# Substitutions in a nanobody against a Bacillaceae cupin

The target is a cupin from Bacillaceae: MKLYQYAQRKTDSMLYQSYHFNTILSQTGDVKINYISLAPYDYAPKTEATIPKLLLIISGEGWIANSEGRIYVNFGEAVFWKAGEYVEFGSADGMTCISIEGFEISPDTWLQVLHKGTTSS

The starting nanobody (VHH), numbered sequentially: QLQLVESGGGLVQAGGSLRLSCTASGFKLMAGWFRQGPGKEREFVASIDLFPGDTYYADSVKGRFTISRDNAKNTLYLQMNSLKSEDTAVYYCATWPYVPLKGGRPTGAAYWGKGTRVTVSS

Backbone model:
């Protein structure tokens, strides 16, 4: 499971137009894209990813779970799971996401890796 | 930048009540209260795991203190009843961006407020 930032304005961005943009994904393989809306206290139950999955947090805030606990996520951040990893996420206050599933998804090509202080003691 | 501001501290007689407030720009996954008495280390008082809303208390305050949250105002409360002189401390609000699988007392790096002083007179 890897975390990314996708909404950050970069100092070396490709600003060739009157707006700023970041590439999230560029590929030729098939993808399935879903809109996900979590009301307060909604969650996605733990499920094994059968293919790679990228989750974009587009509004609100919530958590993602791994084998050690729950990690905070906010709008402008993304989460990637490889095939065979367990997907679990939710929100106490509500959160809207876009999920992108595909065999050839490679977020490291375009997205900035986000390092969170997930220290257990 | 995350900001936490405590208020509601003051002087109160033993047996009295006080409610502390903490206003934040955003609470993460856990929020809570710690306190530091004169010449003591900072100690856990109470916490709330924002999902699913479970609360946890230090033994010394169970049954007397209640932690709660107003989601609409982004505010954390500590209702302190039956106050004792040993409750005299600076009370700190905090929030944690992660929750271990084994819940309860929050651990690890946190965002802290500046504190509010509570003095319980006998």

None of these binders has been made or assayed; all structures and binding effects are predictions.

## Round 1: lysine 28 to methionine

Binder Lys28, which rests against target Tyr72, becomes methionine. Grafting this substitution onto the starting baseline is predicted to loosen its grip sharply. The variant has no reliable pose, and losing the positive charge may be the cause. Lys28 stays.

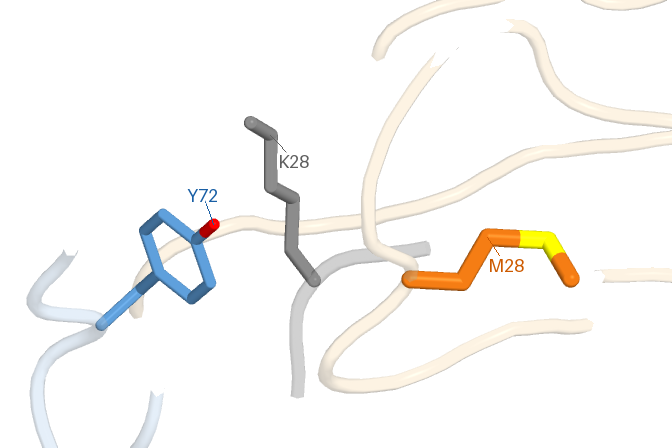
Lysine 28 to methionine beside target Tyr72, overlaid on the earlier pose, with the old side chain gray, the new one orange and target residues blue. The close-ups each come from a single predicted structure, whose polar contacts are dashed; a bond that most other predictions lack is treated as absent in the text.

## Round 2: phenylalanine 27 and threonine 107 to tyrosine

Binder Phe27 grazes target Glu61 and Tyr72, while binder Thr107 makes no lasting contact. For tyrosine at both positions, the model expects binding to fall. The variant cannot be placed confidently, and neither substitution can be blamed alone. Both are dropped.

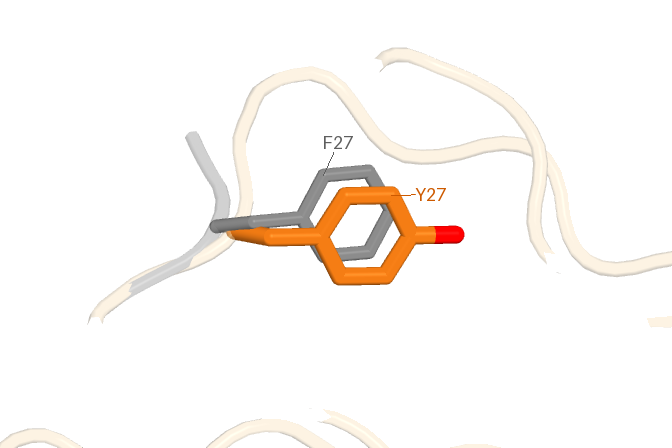
Phenylalanine 27 to tyrosine, with no target residue near enough to draw.

## Round 3: leucine 50 to valine

Binder Leu50 only brushes target Tyr41 and Ala92. In the valine variant, predicted binding is much weaker than in the baseline. No dependable pose emerges, and such light contacts do not explain the loss. Leu50 stays.

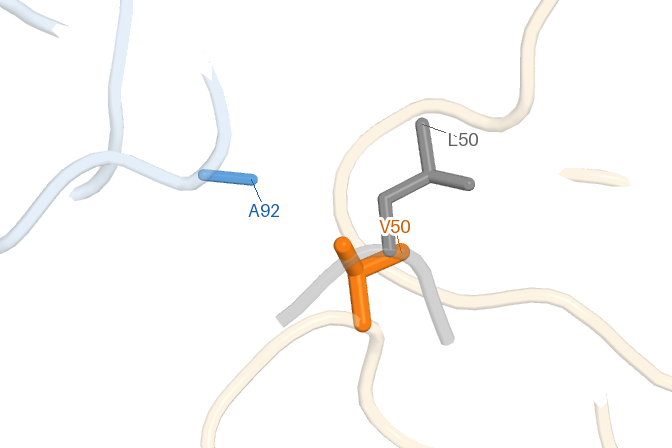
Leucine 50 to valine near target Ala92.

## Round 4: valine 99 to isoleucine

Binder Val99 lies against target Arg70, and their backbones hydrogen-bond. Predicted affinity with isoleucine shows a steep decline from the baseline. The pose becomes uncertain, possibly because the paired backbones leave little room for an extra carbon. Val99 stays.

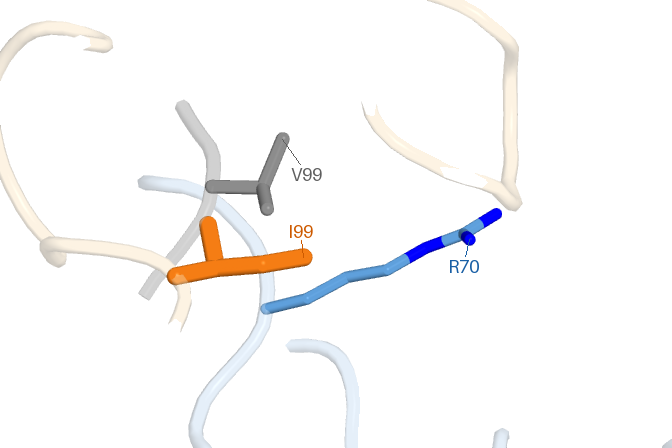
Valine 99 to isoleucine beside target Arg70.

## Round 5: phenylalanine 51 to tyrosine

Binder Phe51 nestles among target Tyr41, Tyr43, Trp63, Ser91 and Ala92, and its backbone hydrogen-bonds to target Arg70. Grafting tyrosine here is expected to weaken the baseline's grip greatly. No clear pose results, which suggests that this largely aromatic pocket cannot accommodate an added hydroxyl. Phe51 stays.

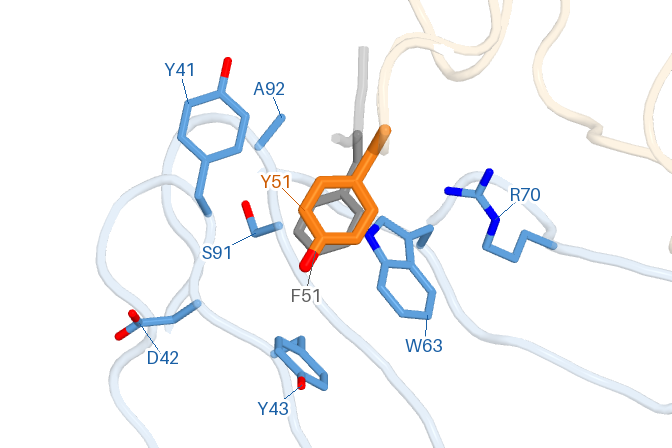
Phenylalanine 51 to tyrosine among target Tyr41, Tyr43, Trp63 and Ala92.

## Round 6: leucine 101 to alanine

Binder Leu101 covers target Ser67, Glu68 and Gly69, and shares a backbone hydrogen bond with that glutamate. For alanine, the model expects binding to rise. Ala101 keeps the hydrogen bond and touches only target Glu68. The backbone probably does the useful work, and a small side chain may sit more easily beside the target loop. Ala101 enters the baseline.

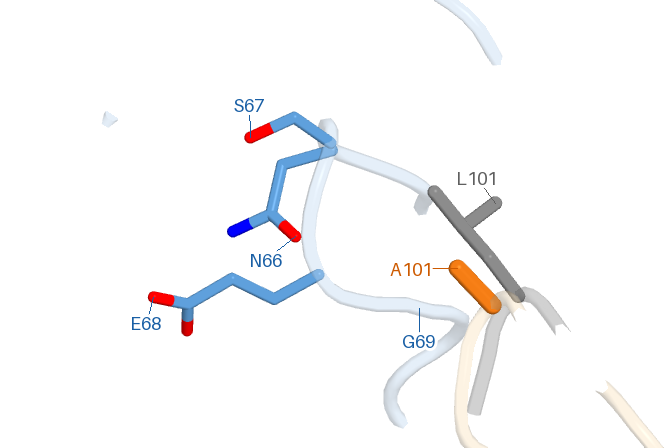
Leucine 101 to alanine beside target Asn66, Ser67, Glu68 and Gly69.

## Round 7: phenylalanine 51 to isoleucine, glycine 108 to asparagine

Binder Phe51 fills the aromatic pocket, and binder Gly108 skims target Thr119. In the variant with Ile51 and Asn108, modelled binding is far weaker than in the baseline. Its pose is unresolved. Losing the ring is a plausible cause, but the substitutions are not separated, and both are dropped.

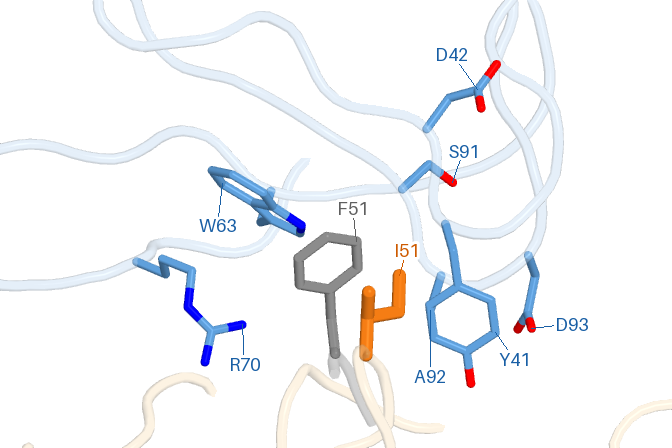
Phenylalanine 51 to isoleucine, overlaid on the earlier pose, among target Tyr41, Trp63, Arg70 and Ala92.

## Round 8: proline 97 to threonine, tyrosine 98 to phenylalanine

Binder Pro97 pairs its backbone with that of target Tyr72. Binder Tyr98 touches target Ile71 and Thr118 and hydrogen-bonds to the backbone of target Glu68. Computed affinity with Thr97 and Phe98 improves over the baseline, and both are carried forward.

Thr97 keeps the backbone bond and also leans on target Tyr72. Phe98 loses the hydrogen bond but lies along target Glu68, Gly69, Arg70, Ile71 and Thr118. Broader packing may explain the gain, though neither substitution can be credited alone.

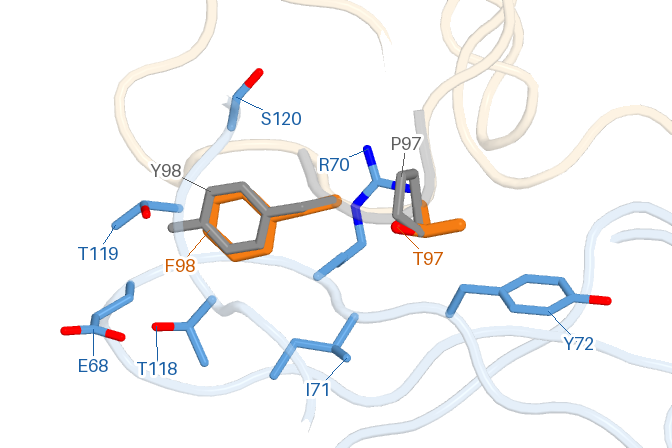
Proline 97 to threonine and tyrosine 98 to phenylalanine near target Glu68, Arg70, Ile71, Tyr72 and Thr118.

## Round 9: aspartate 54 to threonine

Binder Asp54 has no persistent target contact. Grafting threonine onto the baseline leaves its predicted grip about the same. Thr54 also stays clear of the target, which likely explains the indifference. Asp54 stays.

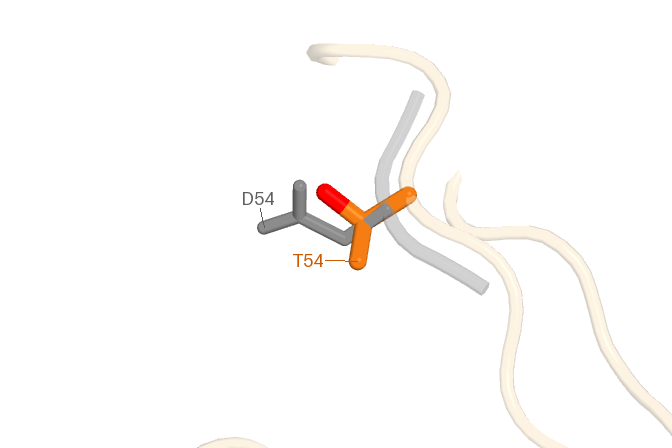
Aspartate 54 to threonine, with no target residue within drawing range.

## Round 10: leucine 50 to valine

In the current baseline, binder Leu50 still lightly meets target Tyr41 and Ala92. For valine, the model expects binding to fall. This time a pose is defined, with the Val50 backbone hydrogen-bonded to target Tyr41. That contact does not explain the decline; branching close to the backbone may suit this binder loop poorly. Leu50 stays.

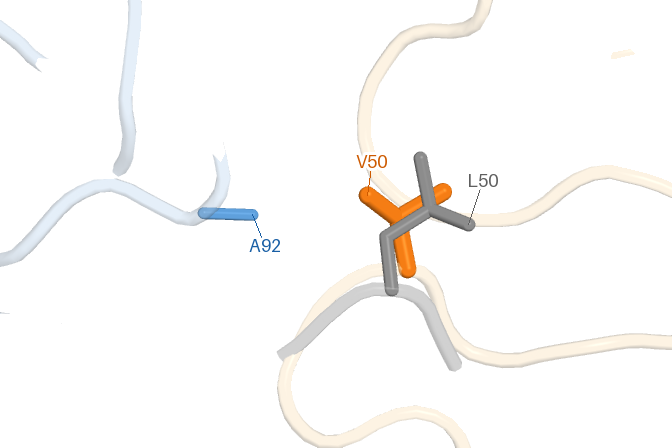
Leucine 50 to valine beside target Ala92.

## Round 11: threonine 107 to valine

Binder Thr107 now just reaches target Ser120. In the valine variant, predicted binding is about as strong as in the baseline. Val107 makes no stable contact, so that light touch probably contributes little. Thr107 stays.

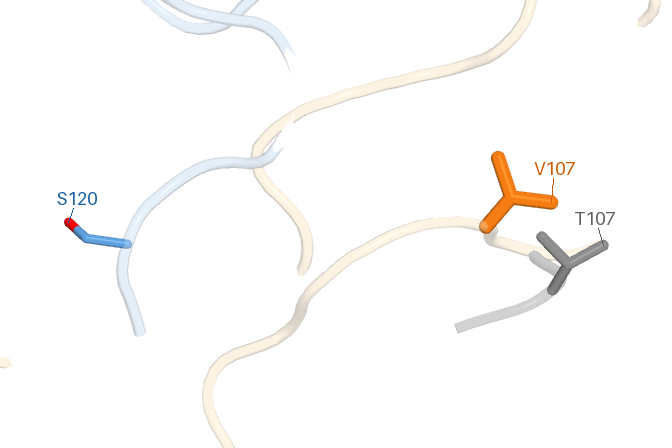
Threonine 107 to valine near target Ser120.

## Round 12: leucine 29 to phenylalanine

Binder Leu29 sits against target Trp63, Arg70, Ile71 and Tyr72. Expected affinity with phenylalanine drops far below the baseline. The model finds no convincing pose, perhaps because the rigid ring is too bulky for the space leucine fills. Leu29 stays.

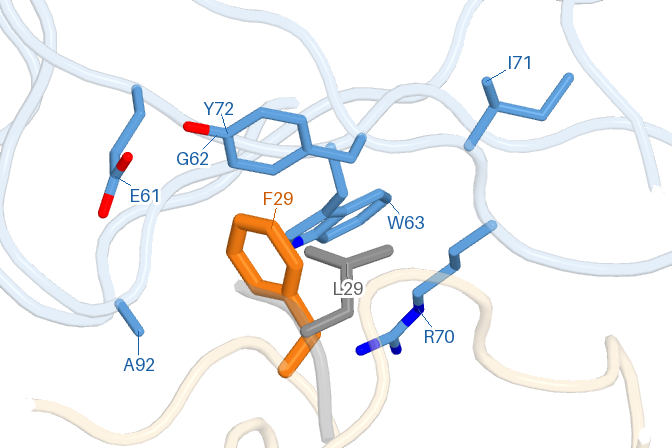
Leucine 29 to phenylalanine among target Trp63, Arg70, Ile71 and Tyr72.

## Round 13: proline 52 to leucine

Binder Pro52 makes glancing contact with target Tyr41. Grafting leucine onto the baseline is predicted to improve its grip, and Leu52 is carried forward. It rests on target Arg70, whose long hydrocarbon stem can suit a nonpolar neighbour. The hydrogen bond from the binder's Phe51 backbone to that arginine disappears, as does a salt bridge between binder Arg69 and target Asp93. The new packing, or a loop freed from proline's constraint, appears to outweigh these losses.

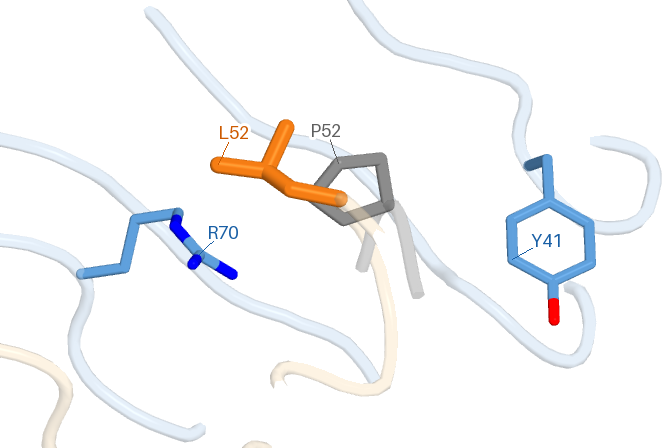
Proline 52 to leucine near target Tyr41 and Arg70.

## Round 14: leucine 50 to isoleucine, phenylalanine 98 to methionine

Binder Leu50 brushes target Tyr41 and Ala92, while binder Phe98 spans target Glu68 through Ile71 and Thr118. For Ile50 with Met98, the model expects binding to fall steeply. Ile50 keeps the same faint contacts, but Met98 retains only target Thr118. Lost ring packing is a likely cause, although the branched Ile50 may contribute. Both are dropped.

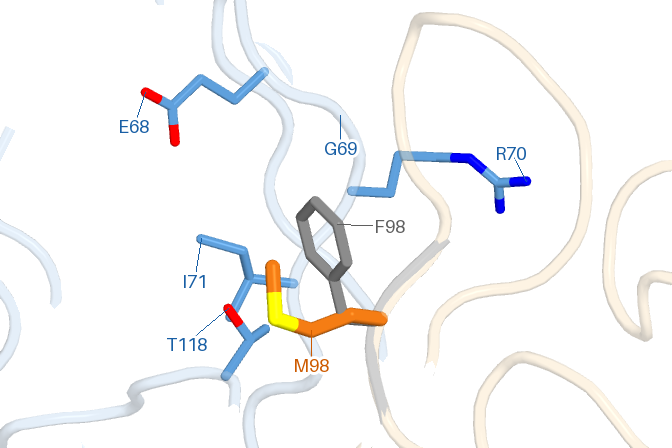
Phenylalanine 98 to methionine near target Glu68, Gly69, Arg70, Ile71 and Thr118.

## Round 15: phenylalanine 51 to glutamine

Binder Phe51 still contacts target Tyr41, Tyr43, Trp63, Ser91 and Ala92. In the glutamine variant, computed binding is much weaker than in the baseline. Gln51 touches only target Trp63 and Ala92, hydrogen-bonding to the tryptophan and to the alanine's backbone. These polar bonds apparently cannot replace a nonpolar ring filling the pocket. Phe51 stays.

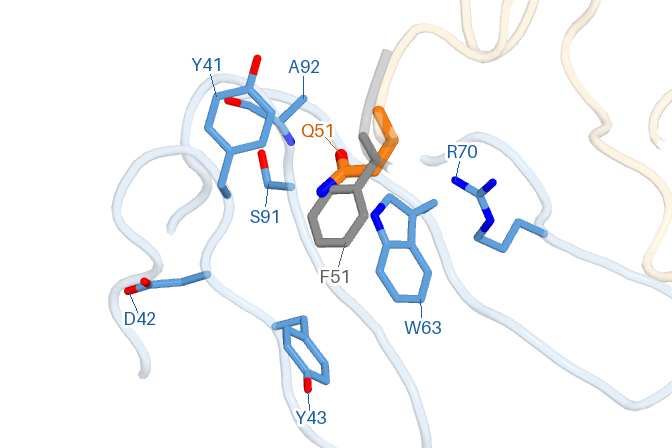
Phenylalanine 51 to glutamine among target Tyr41, Tyr43, Trp63, Ser91 and Ala92.

## Round 16: alanine 110 to valine

Binder Ala110 does not consistently touch the target. Predicted affinity with valine declines from the baseline. Val110 makes no lasting contact either, so the contacts offer no explanation. Ala110 stays.

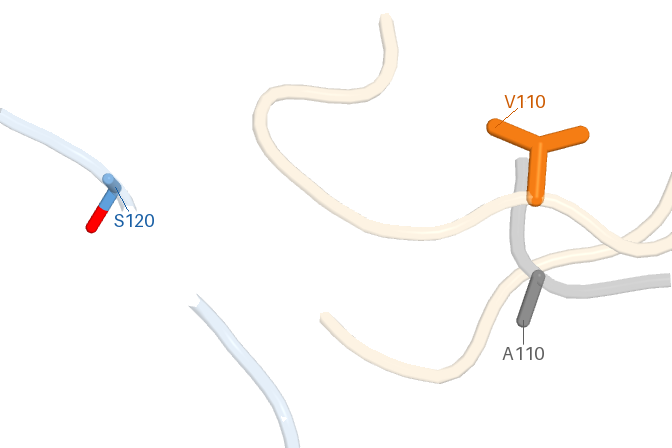
Alanine 110 to valine near target Ser120.

## The design with Leu52, Thr97, Phe98 and Ala101

The best design overall carries these substitutions from rounds 6, 8 and 13. It is predicted to bind far better than the start, with a confidently modelled interface.

Its sequence: QLQLVESGGGLVQAGGSLRLSCTASGFKLMAGWFRQGPGKEREFVASIDLFLGDTYYADSVKGRFTISRDNAKNTLYLQMNSLKSEDTAVYYCATWTFVPAKGGRPTGAAYWGKGTRVTVSS

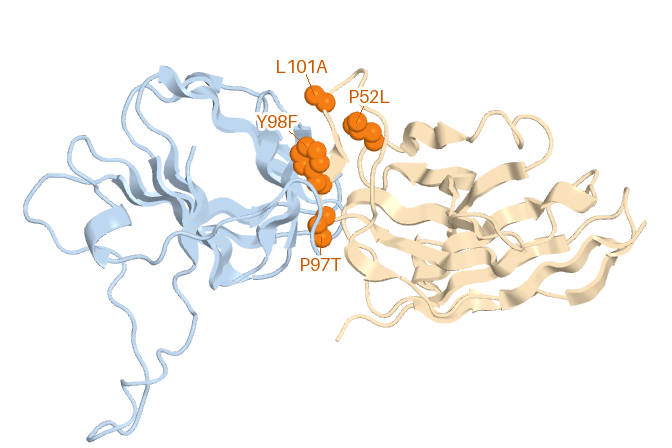
The whole final complex, with the target pale blue, the binder pale orange and side chains that differ from the start as orange spheres.

## What this target wants from a binder

The predictions favor a binder whose backbone runs alongside the target from Glu68 to Tyr72. Binder Thr97, Val99 and Ala101 hydrogen-bond to the backbones of target Tyr72, Arg70 and Glu68, respectively. Compact side chains are preferred at binder positions 99 and 101, while Phe98, favored together with Thr97, lays a flat ring along this stretch.

Nonpolar fit matters too. The model favors phenylalanine at binder position 51 for the aromatic pocket, leucine at 29 against target Trp63 and Tyr72, and leucine at 52 against target Arg70. Salt bridges join binder Lys28 to target Glu61 and binder Asp49 to target Arg70, though Asp49 is never varied.

The predictions argue against extra bulk at binder positions 29, 99 and 110, polar groups at 51, valine at 50, and trading the charge at 28 for methionine. The substitutions at the peripheral positions 54 and 107 bring no predicted gain.